A minibinder against a VOC domain-containing protein

The starting design was an 88-residue minibinder that laid its long first helix across the strands of its target, a VOC domain-containing protein, with its third helix in support. All structures and all gains or losses in binding were computed, and none was confirmed by measurement.

Target sequence: MDLKLEVIVLPVSDVDRAKNFYEAAGFRLDIDYVASEDFRGVQFTPPGSECSIIFGKGVTSAPPGSAQGLYLVVFDIEEARAELVGRGVDVSEVFHDGAGLFHHGHDAGRVVHEEEGDRLTGPHPDRADYGSYADFSDPDGNGWVLQEVKQRAPGR

Starting binder: MSPAEKKEAKRRRARAAFRRMVAIRALLDAAQRYGLDAVPNRLRFRFPDGSSKTLNLREALESGMTIEEFRDKAFAPAPEAVELTFLN

A model of the two together, with the target as the first chain:
Amino acid sequence: MDLKLEVIVLPVSDVDRAKNFYEAAGFRLDIDYVASEDFRGVQFTPPGSECSIIFGKGVTSAPPGSAQGLYLVVFDIEEARAELVGRGVDVSEVFHDGAGLFHHGHDAGRVVHEEEGDRLTGPHPDRADYGSYADFSDPDGNGWVLQEVKQRAPGR
Amino acid sequence: MSPAEKKEAKRRRARAAFRRMVAIRALLDAAQRYGLDAVPNRLRFRFPDGSSKTLNLREALESGMTIEEFRDKAFAPAPEAVELTFLN
Repeated sequence: MDLKLEVIVLPVSDVDRAKNFYEAAGFRLDIDYVASEDFRGVQFTPPGSECSIIFGKGVTSAPPGSAQGLYLVVFDIEEARAELVGRGVDVSEVFHDGAGLFHHGHDAGRVVHEEEGDRLTGPHPDRADYGSYADFSDPDGNGWVLQEVKQRAPGR
Repeated sequence: MSPAEKKEAKRRRARAAFRRMVAIRALLDAAQRYGLDAVPNRLRFRFPDGSSKTLNLREALESGMTIEEFRDKAFAPAPEAVELTFLN
């Protein structure tokens, strides 16, 4: 059985501000539908992805900025960071996790190590797949993580 | 119907229209990724008066329409429709 994540809803407080951010970041604008003063639906797809994001007015009741842990796999973390920074996105320095993979929490849209886990400066020393990260937030604080993968794990 | 019930009904209709647009976008993405033979090519919209309108993806692209132009053409009836069906 295949279960494919199709769409994620992002809660935002200002639809135009969020639209401008994701468009500037290089996400493909798919839909911007204004039905009324009480409903607007906007869909973007990250470049190369099969999963899309949706935000708007009347789309969700979740608090703006409450989405966290949204991972984007990139081939080269330093190049991906540089491109997003060049587009005006405030991307963190590249880091790796001294406590091991997947020991992440979040605070204000940034990845936070729960056990005082180390956010160690720079790419993983061996450039191990899944070992190098950078993070950024949208204007409402929804949190994204870039993760470097040159060869995906089997079954991915 | 109370004002709150009318507002919620209007919102439900708007959400349904948006979901039809999402479905259309997904179909077009699948067509681009896997080719026209891998997807239904007819989009049939049914309207409240019982009438219908059908758009054909293959015919549109073969006539020189871009995917984006077809998307816009398919998005236009989606808000007024009550049903969207994909057919081969």

At the centre, binder F18 sat among target I31, Y33, F39, G41 and I54. Around it, binder A14, R15, A17, M21, V22, F75 and P79 covered parts of the same largely hydrophobic patch. Charges flanked this core: binder K7 paired with target D38 at one end, and binder D29 and R33 with target R28 and E50 at the other.

1. The first trial applied R11M+A26L+D29P+R33K to the starting design. Binder R11 had grazed target D38, F39 and G58, and A26 target E6, while D29 and R33 held their salt bridges. Applied to this binder, the set was predicted to be detrimental to binding. M11 settled against its three target neighbours, but both bridges vanished. Their loss, and perhaps a proline disturbing the helix, probably outweighed the added packing.

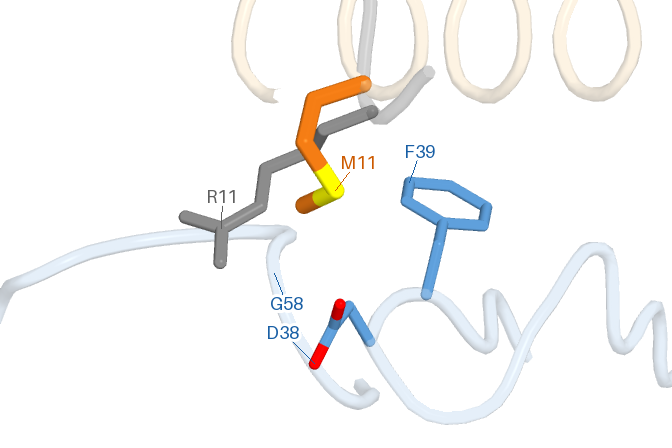
R11M beside target D38, F39 and G58, with the old side chain gray, the new one orange and target residues blue. In every panel, a dashed line is a polar contact in that particular model; the text counts only contacts that most of the models share.

2. Next came A17Q+M21L+V22A+D29A. Binder A17, M21 and V22 had together covered target Y33 and I31, and D29 had paired with target R28. The variant was expected to show weaker binding than the running best. It could not be placed reliably, so its contacts were unknown, though thinner hydrophobic cover and a missing charge were plausible causes.

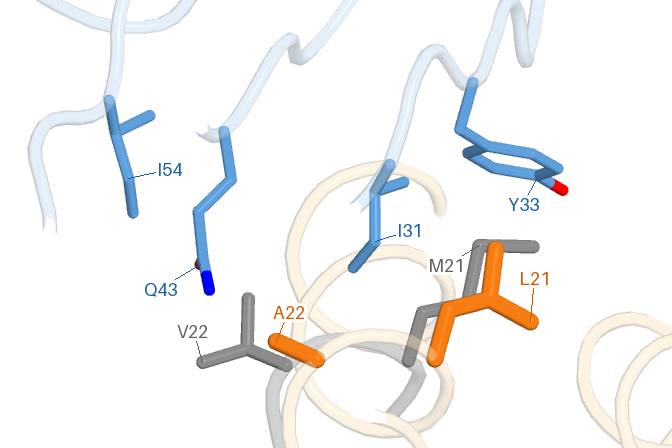
M21L+V22A with target I31, Y33, Q43 and I54.

3. K10R replaced a binder lysine that only brushed target S36. This change was expected to leave affinity intact. The arginine formed a salt bridge with target D38, which may have added little because binder K7 already paired with that acid. The starting design remained the running best.

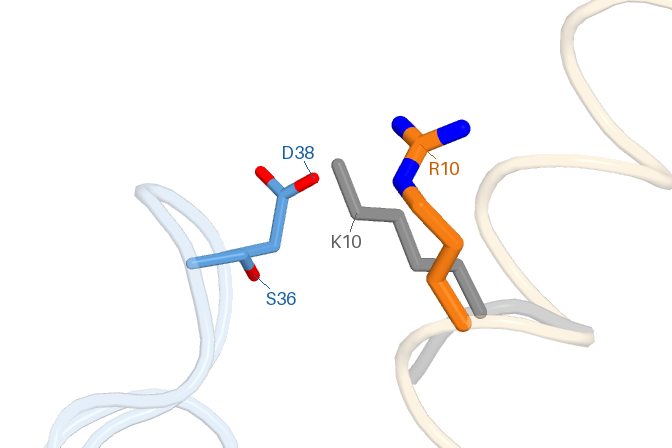
K10R near target S36 and D38.

4. F18L+R71K altered the binder's central phenylalanine and a third-helix arginine that skimmed target L29 and D30. Our calculations indicated that the pair was about neutral toward complex formation, and it was not kept. L18 lost target Y33 but held I31, F39, G41 and I54, while K71 made only glancing contact with target D30. Leucine apparently covered enough of the patch in this setting.

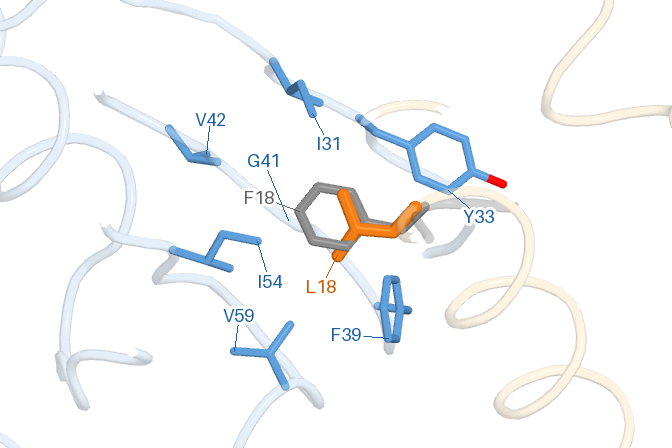
F18L among target I31, Y33, F39, G41 and I54.

5. This trial combined K7I+K10L+R11Q+M21Q. Binder K7 had paired with target D38, K10 and R11 had lightly touched the surface nearby, and M21 had rested on target I31 and Y33. Following these changes, the complex was predicted to be far less stable. No dependable arrangement emerged. Removing three positive charges near an acid, while making a core residue polar, may have weakened both edge and centre.

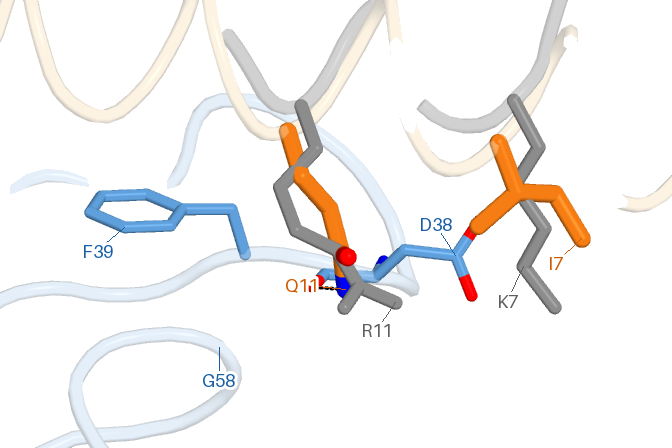
K7I+R11Q with target D38, F39 and G58.

6. In A17V+R33Y+Y34L+R71W, binder A17 had lain against target Y33, binder R33 had bridged to target E50, and binder Y34 and R71 had made only marginal contacts. The combination was predicted to be strongly detrimental to binding. The binder's position became uncertain; the missing partner for E50 or the added bulk could have been responsible.

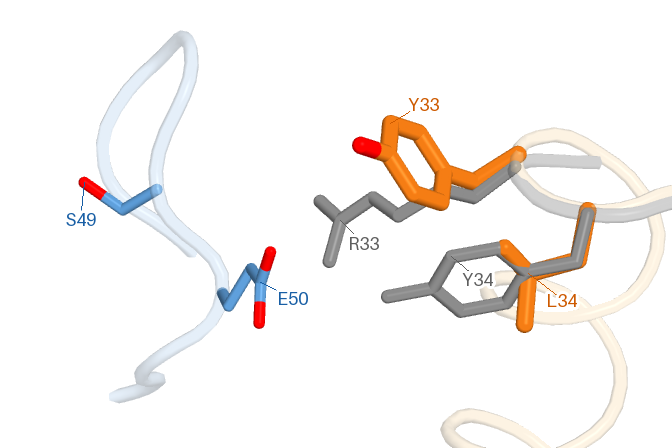
R33Y+Y34L, laid onto the earlier design's pose, near target S49 and E50.

7. K7E+R15L+R25S+D29E changed four charged residues. Binder K7 and D29 had formed salt bridges, R15 had touched target F39 and hydrogen-bonded to the backbone of target G58, and R25 had leaned on target D30. Weaker binding than the running best was predicted. The model offered no trustworthy placement, but a glutamate facing target D38 would likely have turned attraction into repulsion.

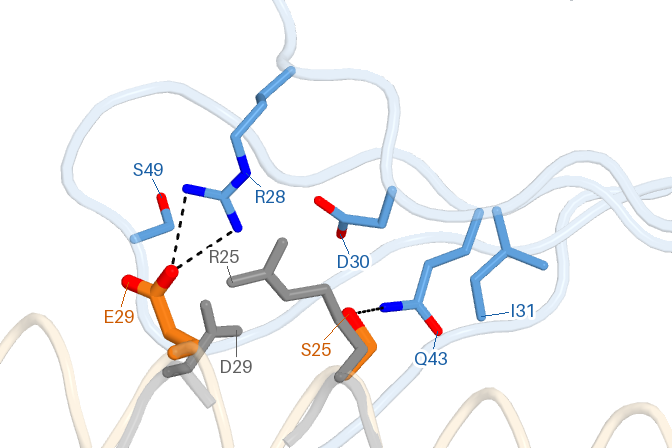
R25S+D29E with target R28, D30, I31, Q43 and S49.

8. R25Q, still on the starting design, replaced the arginine that lay against target D30 and close to target R28. This change was expected to raise affinity, and it became the running best. Glutamine kept the D30 contact without holding a positive charge beside R28, so relief of repulsion was the likely reason. The gain came even though binder R15 lost its hydrogen bond to target G58.

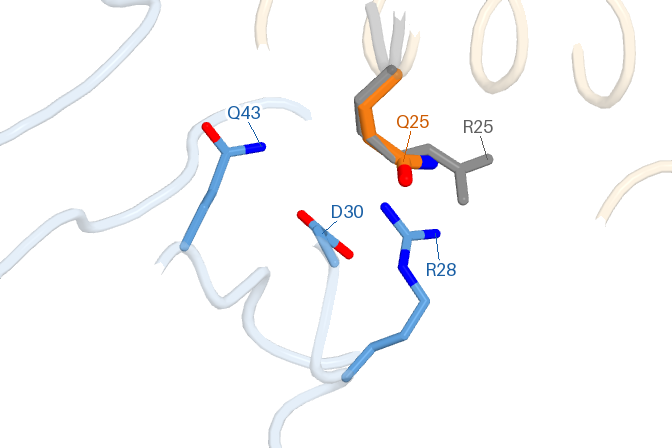
R25Q beside target R28, D30 and Q43.

9. R15Y+R71K followed. Binder R15 still rested on target F39, and R71 scarcely reached target L29 and D30. Our calculations indicated that the pair favored complex formation, and both changes were carried forward. Y15 lay against target F39 and V59 and hydrogen-bonded to the V59 backbone, while K71 bonded to the backbone of target D30. Binder R11 also gained a backbone hydrogen bond to target G58, and F18 reached target V42. A closer overall fit seemed likely, though neither change could be credited alone.

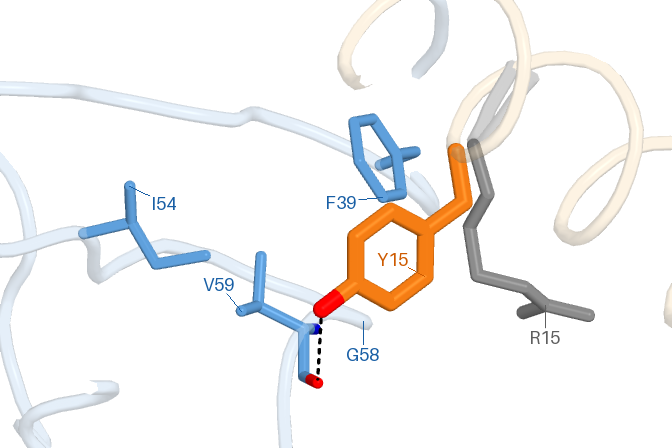
R15Y with target F39, I54, G58 and V59.

10. Then came K10Y+R11H+A14Y+D29R. Binder K10 had grazed target S36, R11 had bonded to target G58, A14 had sat against target F39, and D29 had paired with target R28. With these changes, the modelled complex was far less stable, and its geometry was left in doubt. Tyrosine may not have fitted the alanine's space, and arginine would have faced R28 with a like charge.

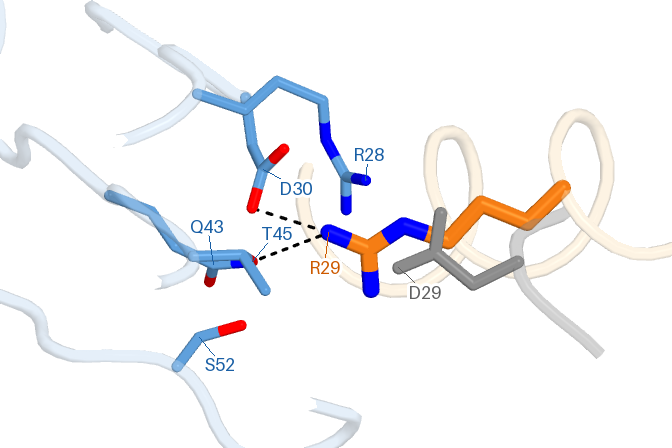
D29R near target R28, D30 and Q43.

11. A17I+R33K enlarged the binder alanine on target Y33 and shortened the side chain paired with target E50. The pair was predicted to be detrimental to binding. K33 kept the salt bridge but lost the arginine's packing, and I17 still touched target Y33 while binder P79 no longer did. Either looser contact at E50 or crowding by the branched isoleucine could have explained it.

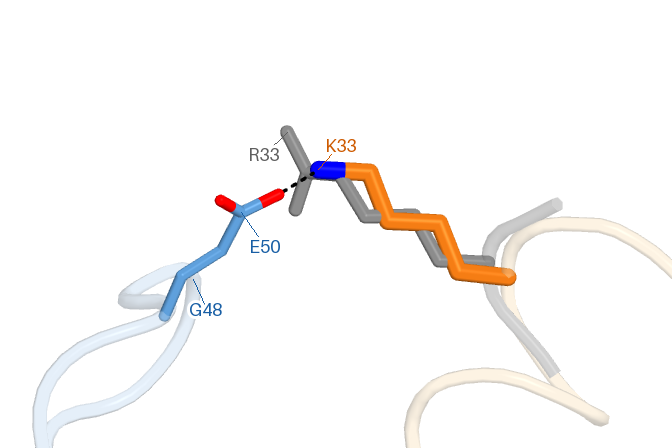
R33K beside target G48 and E50.

12. Y15D+F18L+R33V+F75V changed the binder's central F18 along with Y15 on target F39 and V59, R33 on target E50, and F75 on target I31. The variant was expected to bind far more weakly than the running best. Neither valine held a steady contact, D15 lost V59, L18 lost target V42 and I54, and binder K7 parted from target D38. Since F18L had been tolerated in trial 4, the accumulated losses were the likelier cause.

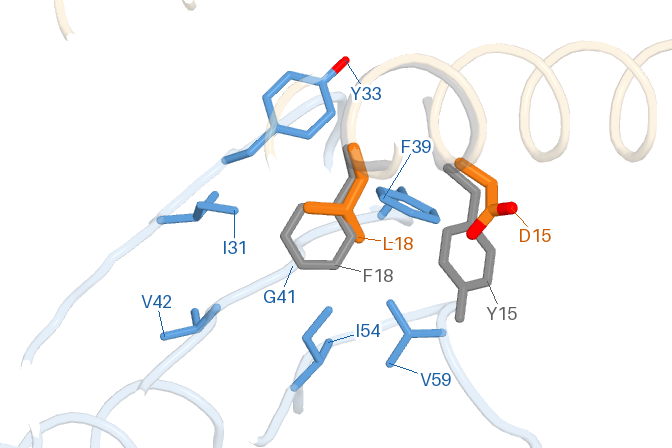
Y15D+F18L with target I31, Y33, F39, V42, I54 and V59.

13. In A14D+Y15L+D29E+K71R, binder A14 and Y15 had shared target F39, with Y15 also on target V59, while D29 held target R28 and K71 the backbone of target D30. The set was expected to lower affinity sharply. E29 kept its bridge but approached the like charge of D30, L15 lost V59, R71 had no stable contact, and binder K7 lost its bridge. D14 pressed a charge against target A35 and F39, probably another cost on that nonpolar surface.

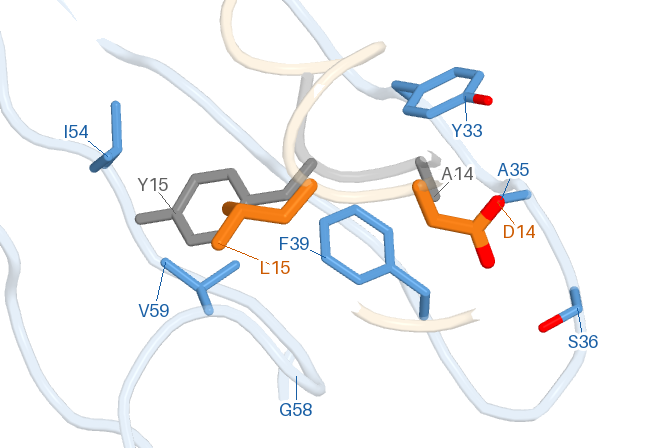
A14D+Y15L with target Y33, A35, F39 and V59.

14. A14G+Q25R removed the binder methyl group on target F39 and restored arginine beside target D30. Our calculations indicated that this disfavored complex formation. G14 hardly reached the target, R25 again sat near target R28, and binder Y15 and K71 lost their hydrogen bonds to the target backbone. Renewed repulsion fitted trial 8, although glycine could also have loosened the helix.

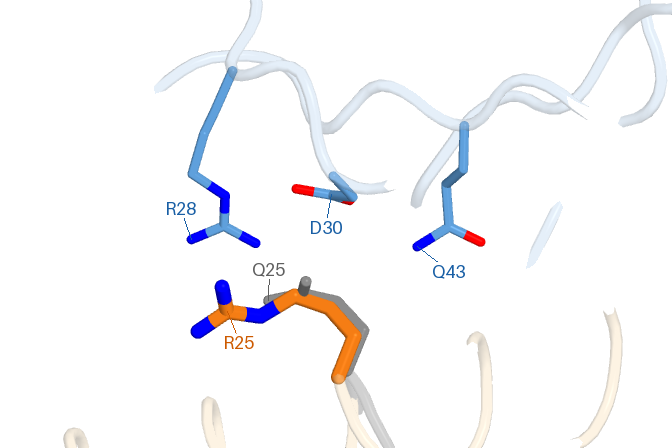
Q25R beside target R28, D30 and Q43.

15. Y15L+E80G replaced the binder tyrosine on target F39 and V59, and a glutamate with no lasting target contact. Following these changes, the complex was predicted to be about equally stable, and the running best stood. L15 kept F39 but gave up V59 and the hydrogen bond, while G80 stayed clear. This suggested that hydrophobic cover of F39 was enough, and that Y15L had not been the main problem in trial 13.

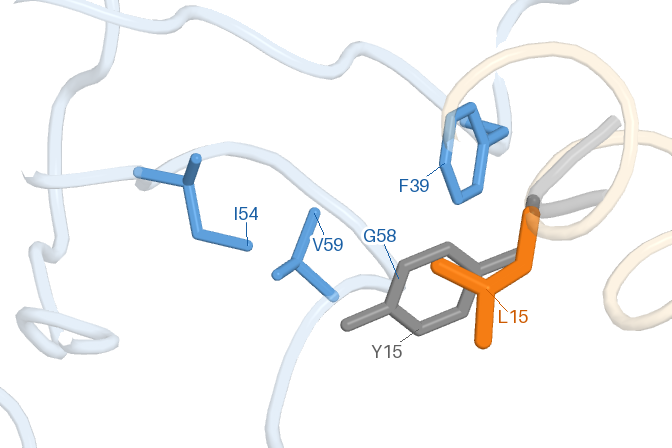
Y15L with target F39, I54, G58 and V59.

16. In A23S+P77A+P79A+T85E, only binder P79 had been in steady contact, against target Y33. Applied to this binder, the set was predicted to be beneficial for binding, and it became the running best. A79 still touched Y33, and the other three stayed out of the interface, so the contacts did not explain the gain. Removing two prolines might have eased the third helix, but no change was tested alone.

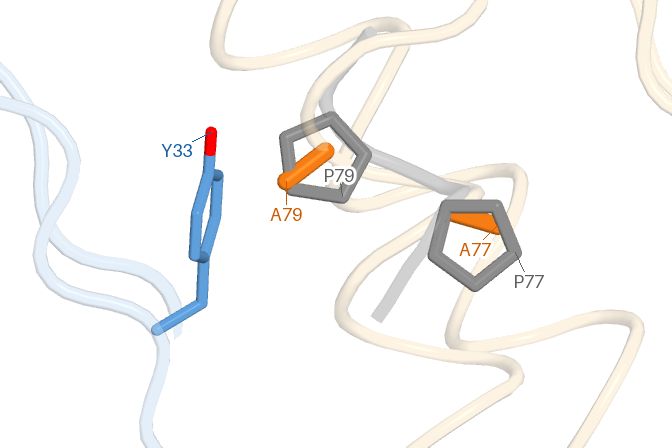
P77A+P79A with target Y33.

17. Q32E put a negative charge at a first-helix position that had no persistent target contact. It was expected to leave affinity essentially unchanged, and was not retained. The glutamate found no partner either, presumably lying too far from the target to matter.

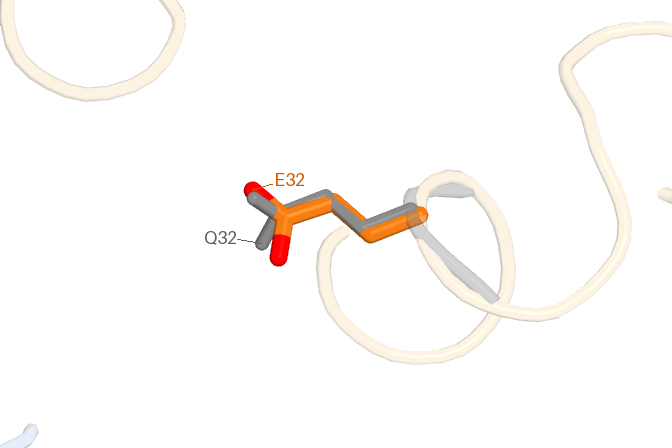
Q32E, with no target residue close enough to be drawn.

18. F18Y added a hydroxyl to the binder ring seated among target I31, Y33, F39, G41, V42 and I54. The variant was predicted to show far weaker binding than the running best. Y18 lost V42 and I54, binder Y15 slipped off target V59, and binder V22 off target Q43. The site probably had neither room nor a polar partner for the hydroxyl, so one added group disturbed its neighbours too.

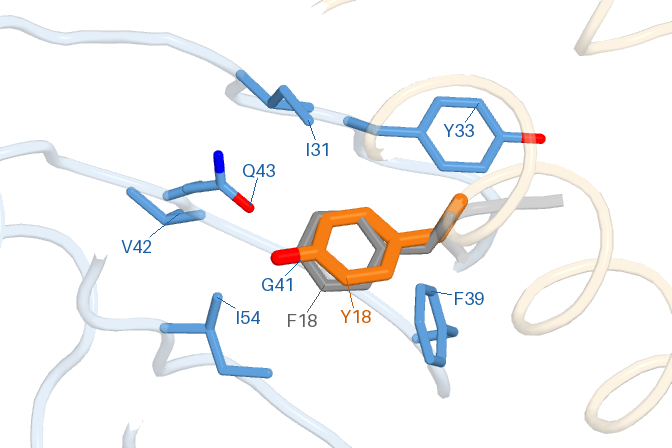
F18Y among target I31, Y33, F39, G41, V42, Q43 and I54.

The best design overall came from trial 16. It carried R15Y+A23S+R25Q+R71K+P77A+P79A+T85E, had a confidently modelled interface, and was predicted to bind far better than the start.

Final binder: MSPAEKKEAKRRRAYAAFRRMVSIQALLDAAQRYGLDAVPNRLRFRFPDGSSKTLNLREALESGMTIEEFKDKAFAAAAEAVELEFLN

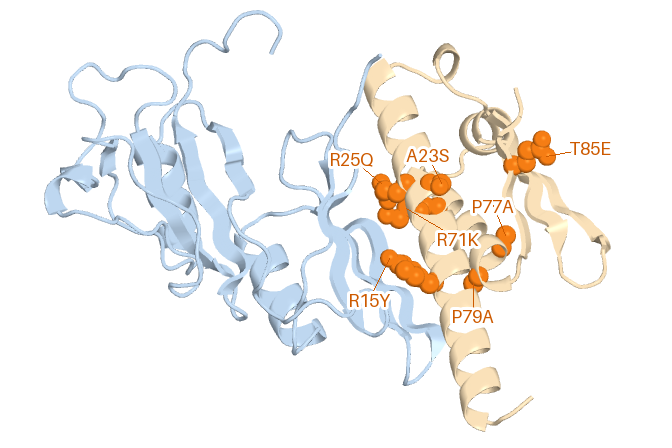
The whole final complex, with the target pale blue, the binder pale orange and side chains that differ from the start as orange spheres.

What, then, did this target want? The predictions favored a nonpolar side chain at binder position 18, with phenylalanine retained and leucine tolerated in one setting. Around it they favored alanines at 14 and 17, tyrosine or leucine at 15 over target F39, and M21, V22, F75 and A79 across target I31 and Y33. At the edges, they favored neutral glutamine at binder 25, binder K7, D29 and R33 opposite target D38, R28 and E50, and binder R11 and K71 reaching the target backbone. Most of these preferences rested on grouped changes, as did the warnings against bulk or charge at 14 and against breaking the salt bridges. The clearest things to avoid, each isolated by a single change, were a tyrosine hydroxyl at binder 18 and an arginine at binder 25, beside target R28.